# Interface mutations in a minibinder against a Bacteroidota ester cyclase

The target is an ester cyclase from Bacteroidota.

Target sequence: MMTTEQSKRLMQEYFQAISQDKSEATIDKYIADPELKGHIILFEASLPNYQVIPKDMIVEGNKVALRGTVEAEHKGELFGIAPTGRKVSFDLFVIYELGSNKIVNHWMQADTVALMQQIGSSPVAATAH

Starting binder sequence: MIPPELRAKLEDLRAAIEAGDSRAKVLKLAKAVSYMLHRGYTVAEAKRIVGEWGVDFESETGRKNFRAVVSYALPFAEYRNAQ

In silico complex, binder last:
Amino acid sequence: MMTTEQSKRLMQEYFQAISQDKSEATIDKYIADPELKGHIILFEASLPNYQVIPKDMIVEGNKVALRGTVEAEHKGELFGIAPTGRKVSFDLFVIYELGSNKIVNHWMQADTVALMQQIGSSPVAATAH
Amino acid sequence: MIPPELRAKLEDLRAAIEAGDSRAKVLKLAKAVSYMLHRGYTVAEAKRIVGEWGVDFESETGRKNFRAVVSYALPFAEYRNAQ
């Protein structure tokens, strides 16, 4: 089982790596949880180069709780919504479970209401992709 | 009867599944499910249709990918339809 110090170190490395590169190789290096891989793939396609800004991180044993903010530009299709080109900022809460130097499980809530409100009224700038 | 635009998205999904392309599979699943939910299909109907086109609901990965997509696509469809 990973210790608190090992867990903290892995998550710091993970956030630094994923902020630079969301390639399959980087995702697979840090993540074994297929659902989390799916979330990253989906949001990178809709919000290219999105950033997770950690605000609070609480670590105990192999569990890490994150309060963060996602910052991005809406430049890809987002679950059926054409790109608006707008800058977006919304809250993210995740509990990660770690094992074997990878994320093996997670529980996540994103403030998608805030995201939808920010993109919901003016799609004109988005026609560029 | 599958509308032509939906059929095109389902064909893309099937091709990604047949190629074993995990990234494309997730993205094509999202496009097909999002289309269906925006057009008034239920989640149950969307699940049935993507299953007929190759999504493996006997696997944990297939179930989790579908759940992840619906968790976002359904609220976006509901929000748009409420406008």
């Amino acid at each position: 089982m990973m210790t608190t110090e090992q867990s903290k170190r892995l998550m710091q490395e993970y956030f630094q790596a994923i902020s630079q590169d969301k390639s399959e190789a980087t995702i697979d290096k840090y993540i074994a949880d297929p659902e989390l891989k799916g979330h990253i793939i989906l949001f990178e396609a809709s919000l290219p180069n999105y950033q997770v800004i950690p605000k609070d991180m609480i670590v105990e044993g192999n569990k890490v709780a994150l309060r963060g903010t996602v910052e991005a530009e809406h430049k890809g299709e987002l679950f059926g919504i054409a790109p608006t080109g707008r800058k977006v900022s919304f809250d993210l809460f995740v509990i990660y479970e770690l094992g074997s130097n990878k994320i093996v499980n997670h529980w996540m809530q994103a403030d998608t209401v805030a995201l939808m409100q920010q993109i919901g009224s003016s799609p004109v700038a988005a026609t560029a992709h | 009867m599958i509308p032509p635009e939906l059929r095109a998205k389902l064909e893309d999904l099937r091709a990604a599944i047949e190629a074993g392309d995990s990234r494309a599979k997730v993205l094509k699943l999202a496009k097909a499910v999002s289309y269906m939910l925006h057009r008034g299909y239920t989640v149950a109907e969307a699940k049935r249709i993507v299953g007929e086109w190759g999504v493996d609901f006997e696997s944990e990965t297939g179930r989790k990918n579908f759940r992840a997509v619906v968790s976002y696509a359904l609220p976006f469809a509901e929000y748009r339809n409420a406008q």

All structures and binding effects described here are computed, not measured.

## Contacts around target I41 and F79

The first mutant, R23->E, replaces a binder arginine in helix 2 that rests against target I41. Computed binding goes down, and the starting design remains the current lead. The glutamate lies against target K37, and the binder shifts: its V26 leaves target I41 and L42, and its K31 loses a salt bridge to target E77. New contacts with target P34 and E35 apparently do not compensate.

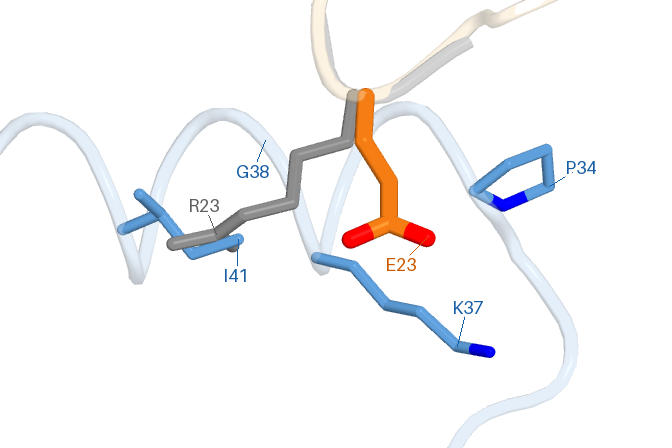
R23->E near target P34, K37, G38 and I41, with the old binder overlaid on the new pose (old side chain gray, new orange, target residues blue). Dashes in these pictures mark polar contacts in a single prediction; the discussion ignores those that don't recur across predictions.

In helix 4, F76->I changes a ring that touches target L78, F79, I81, L115 and M116. Predicted affinity is higher, and this mutant becomes the current lead. Isoleucine keeps all those contacts except L115, while binder A30 reaches target F79 and binder K64 pairs with target D33. A smaller hydrophobic group may let the binder settle more favorably.

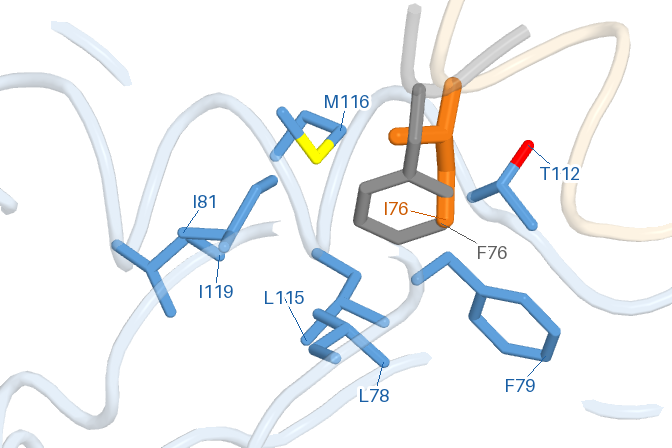
F76->I among target L78, F79, I81, L115 and M116.

L27->I alters a binder leucine that contacts target I41. Computed binding is essentially unchanged, so leucine stays. Isoleucine keeps that contact and adds target A45, suggesting that either shape serves here.

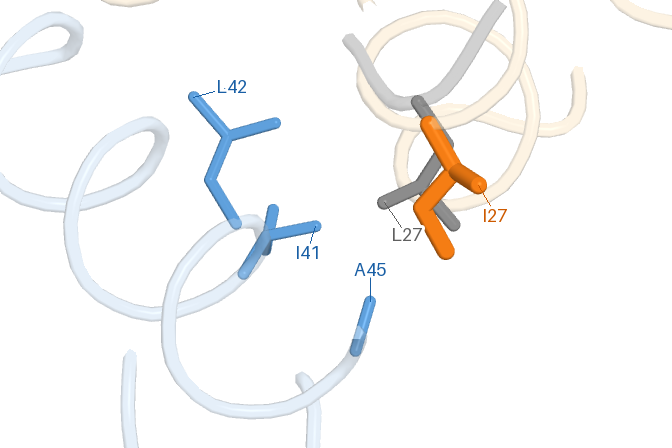
L27->I beside target I41, L42 and A45.

A30->I enlarges the binder alanine lying against target F79. The result is a large predicted loss. The mutant cannot be placed on the target with confidence, so its contacts are unknown; there is plausibly too little room for a branched side chain.

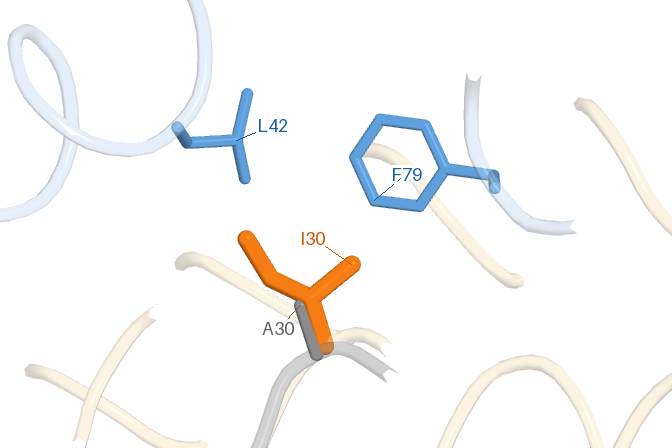
A30->I with target L42 and F79.

## Helix 4 and the target surface it crosses

K64->D reverses the charge of a binder lysine that forms a salt bridge with target D33 and touches target P34 and E35. Predicted affinity is much lower. Aspartate still meets target P34, but loses the bridge and brings its negative charge close to target E35. Repulsion from this acidic patch is a likely cause.

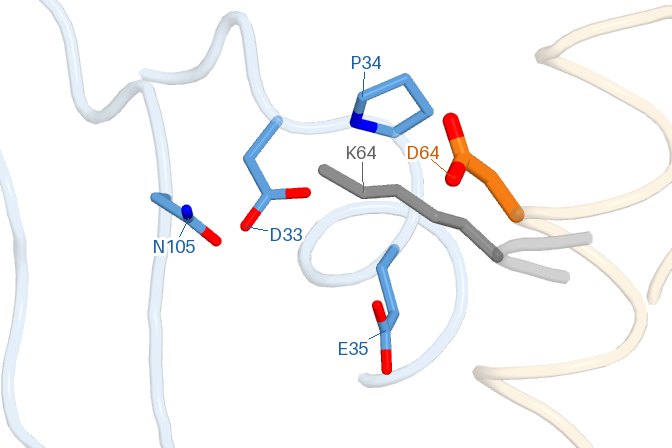
K64->D near target D33, P34, E35 and N105.

S71->L replaces a binder serine that only grazes target H39. Computed binding goes up, and the mutation joins F76->I in the current lead. Leucine makes light contact with target H39, M108 and Q109. Elsewhere, binder V26 and A68 gain contact with target G38, while some contacts lapse, including the hydrogen bond from binder Y72 to target H39. The benefit may come from added nonpolar surface or from this resettling.

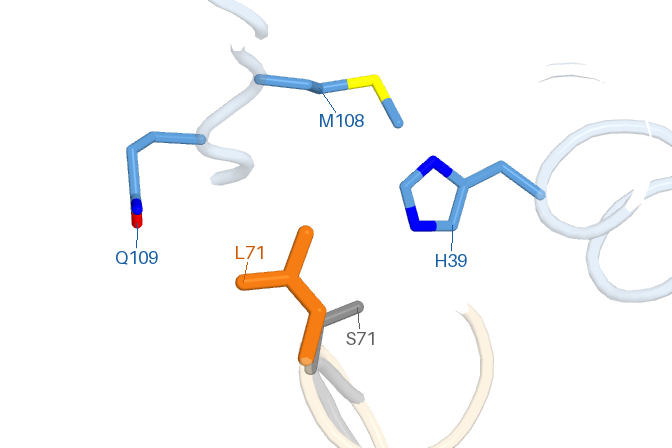
S71->L facing target H39, M108 and Q109.

The mutation R80->L removes the charge from a binder position resting on target I81. The model shows no real difference, and arginine is retained. Leucine touches both I81 and M116 of the target, but this extra hydrophobic contact seems to count for little.

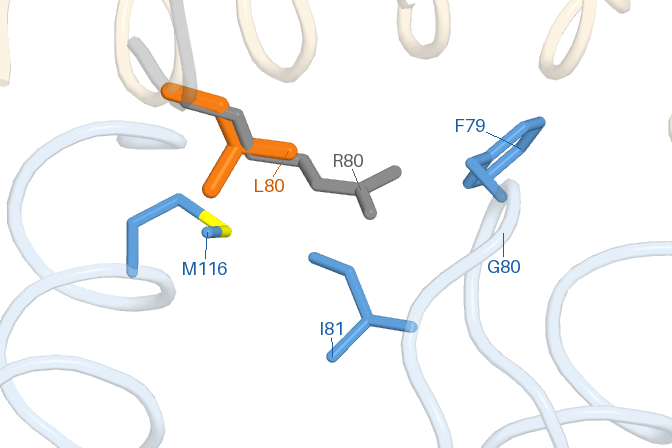
R80->L alongside target F79, G80, I81 and M116.

A68->Y puts a ring where the binder's alanine nestles against target E35, G38 and H39, with its backbone hydrogen-bonded to that histidine. This mutant is far less likely to bind, by the model. Tyrosine touches and hydrogen-bonds to target H39 but no longer meets the other two residues, and binder V26 and K64 each lose a contact. Its bulk probably prevents the helices from approaching closely.

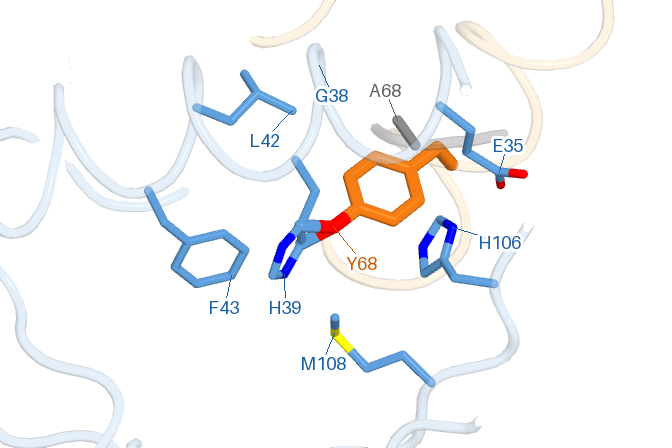
A68->Y amid target E35, G38, H39, L42 and F43.

## The hydrophobic surface around target L42 and F79

S34->V swaps a small polar residue of binder helix 2, in contact with target F79, for a branched nonpolar one. Computed binding goes down. Valine touches the same ring, while binder A68 loses its packing against target H39 and binder T61 meets target P34. These contacts do not clearly explain the decline.

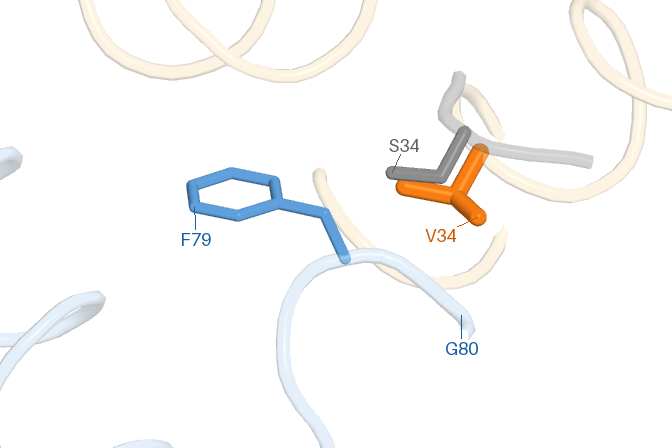
S34->V next to target F79 and G80.

Y72->W enlarges a binder aromatic residue surrounded by target H39, F43, F79, M108, A110 and T112. Predicted affinity holds about level, and the mutation is not kept. Tryptophan trades target H39 for target F90 and retains the rest, so a larger ring appears to offer no net advantage.

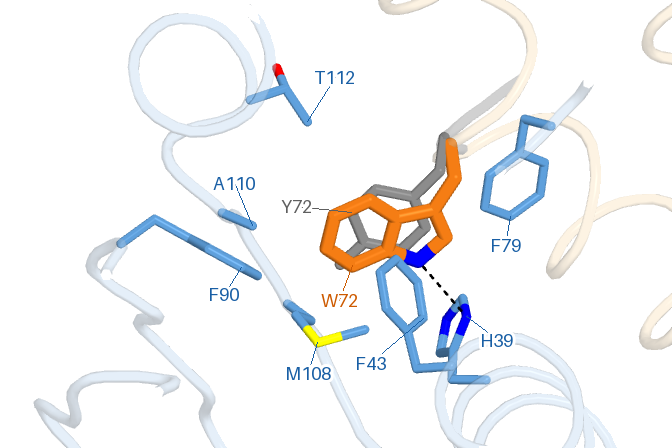
Y72->W among target H39, F43, F79, F90, M108, A110 and T112.

V26->F changes the binder valine seated against target G38, I41 and L42. A large predicted loss follows. Phenylalanine keeps target G38 and L42 but loses I41, and binder K64 and A68 part from target E35 and G38, respectively. The ring is probably too large for this spot and disturbs helix 4 as well.

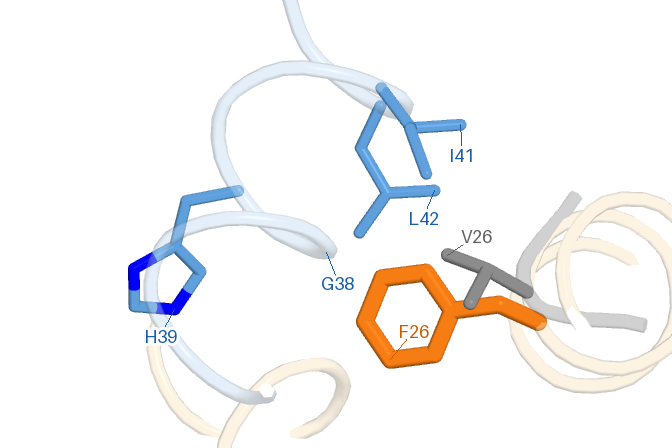
V26->F against target G38, H39, I41 and L42.

Y72->L removes the binder ring that spans target H39, F43, F79, M108, A110 and T112. The model rates this mutant more likely to bind, and it becomes the current lead, carrying S71->L/Y72->L/F76->I. Leucine contacts target H39, L42, F43 and F79, while binder P75 now reaches target T112. Since tryptophan brings no predicted gain, a compact fit may matter more here than broad coverage.

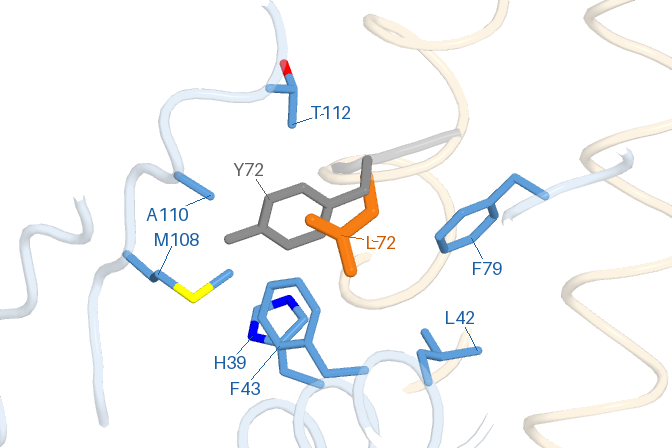
Y72->L with target H39, L42, F43, F79, M108, A110 and T112.

## Helix 4 and a binder loop

R80->V shortens the binder arginine that leans on target I81. Computed binding stays about the same, leaving the current lead in place. Valine only brushes target I81 and M116. Together with the leucine result, this suggests that the position depends little on charge or length.

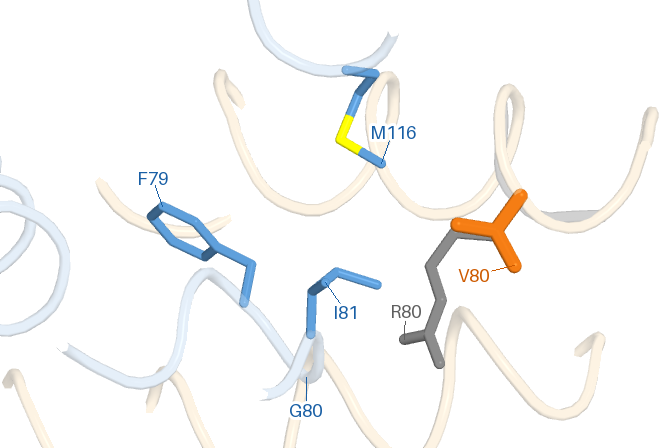
R80->V near target F79, G80, I81 and M116.

A68->G strips the methyl group from a binder alanine touching target E35 and G38. Predicted affinity is similar, and alanine stays. Glycine gives up both contacts but preserves the backbone hydrogen bond to target H39. Set against the tyrosine mutant, this implies that small size matters more than the methyl group itself.

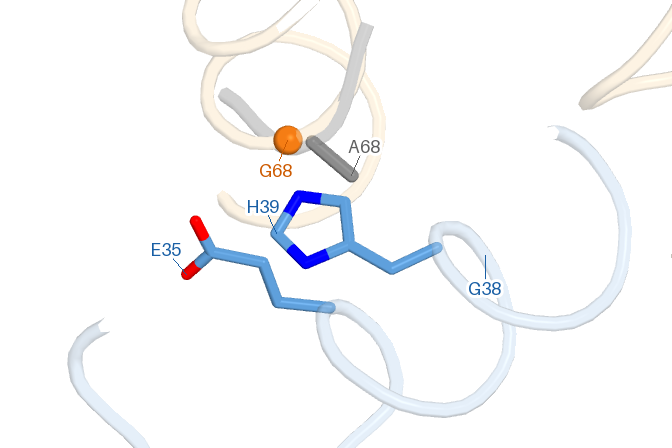
A68->G beside target E35, G38 and H39.

With A73->M, a long side chain replaces a binder alanine that meets target F79. Predicted affinity is lower. Methionine finds no additional partner, and binder P75 loses contact with target T112, so the extra length may nudge this stretch of helix away.

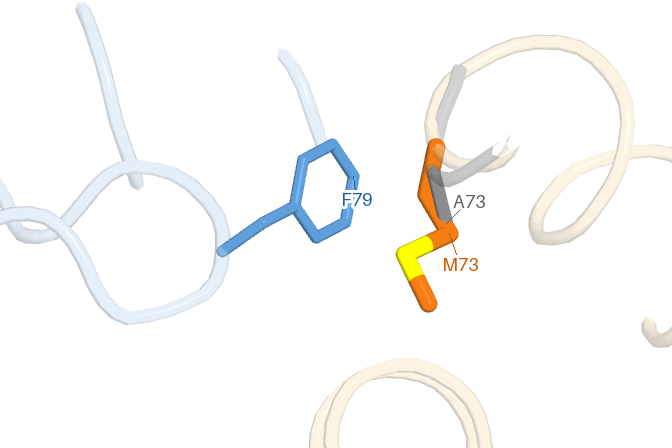
A73->M next to target F79.

V55->F alters a binder loop residue that has no consistent contact with the target. The predicted effect is neutral, and valine is kept. Phenylalanine makes no lasting contact either, as expected for a position outside the interface.

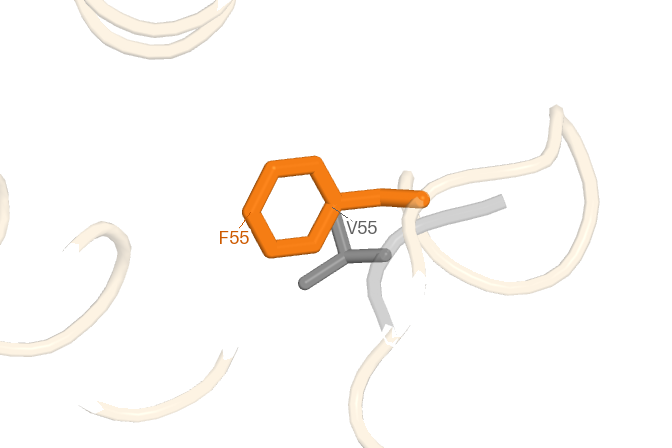
V55->F, with no target residue near enough to be drawn.

K64->S replaces the binder lysine that now pairs with target D33, hydrogen-bonds to target N105 and touches target P34 and E35. Computed binding hardly moves, so lysine remains. Serine keeps only the P34 and E35 contacts. The salt bridge thus seems dispensable, which points to the added negative charge as the problem with aspartate.

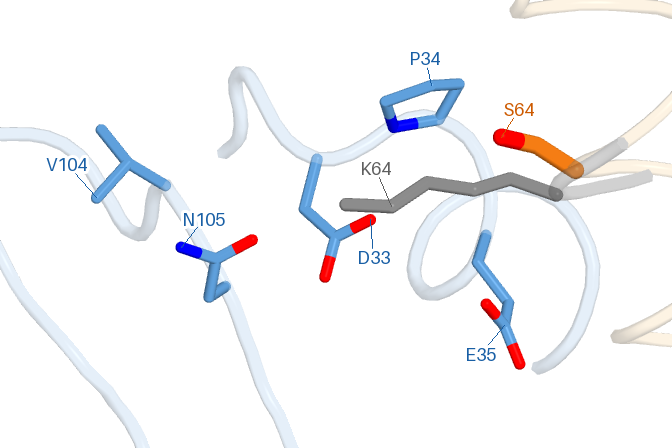
K64->S near target D33, P34, E35, V104 and N105.

L71->I moves the branch point of the binder leucine that now rests on target M108. There is no clear predicted gain or loss, and the current lead stands. Isoleucine skims target E35, H39 and M108, while binder L72 picks up contact with that methionine. Either aliphatic side chain appears adequate.

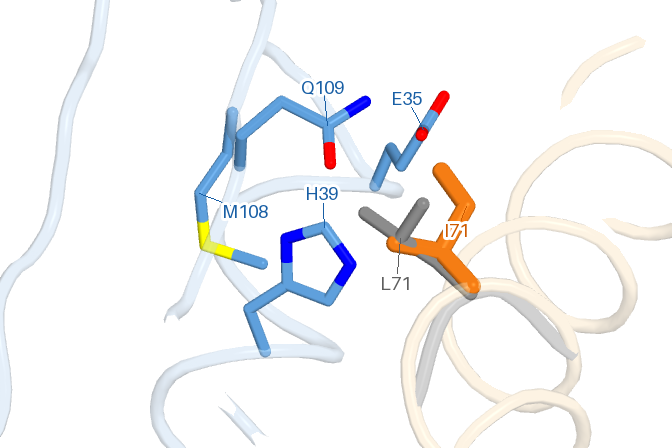
L71->I facing target E35, H39, M108 and Q109.

## The interface as a whole

The best design is S71->L/Y72->L/F76->I. Its predicted affinity is much higher than that of the starting binder, and its interface is modelled with confidence.

Final binder sequence: MIPPELRAKLEDLRAAIEAGDSRAKVLKLAKAVSYMLHRGYTVAEAKRIVGEWGVDFESETGRKNFRAVVLLALPIAEYRNAQ

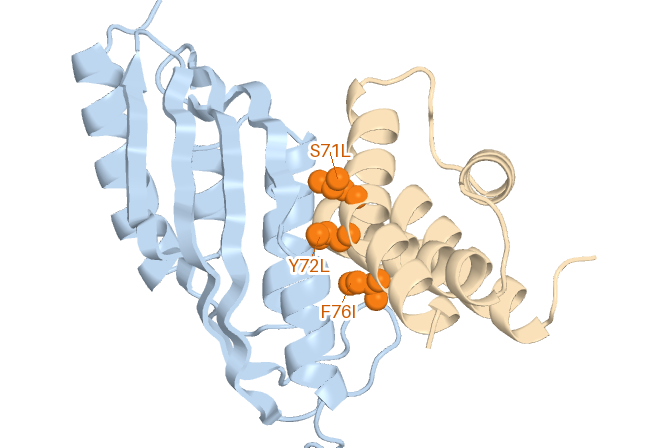
The final complex, with the target pale blue, the binder pale orange and the side chains that differ from the start as orange spheres.

The predictions favor medium-sized aliphatic side chains along binder helix 4: leucine at 72 against target H39, L42, F43 and F79, isoleucine at 76 against target L78, F79 and M116, and leucine or isoleucine at 71 near target M108. On helix 2, they favor valine at 26 and leucine or isoleucine at 27, covering the patch around target I41.

Where the binder approaches target G38 or F79 closely, the model prefers small residues: alanine or glycine at 68, alanine at 30 and 73, and serine at 34. Added bulk at these positions or at 26 lowers computed binding, most sharply at 26, 30 and 68. The predictions also argue against glutamate in place of binder R23, and strongly against a negative charge at 64, which faces target D33 and E35 and accepts lysine or serine. Binder positions 55 and 80 tolerate the substitutions tried, with no predicted benefit.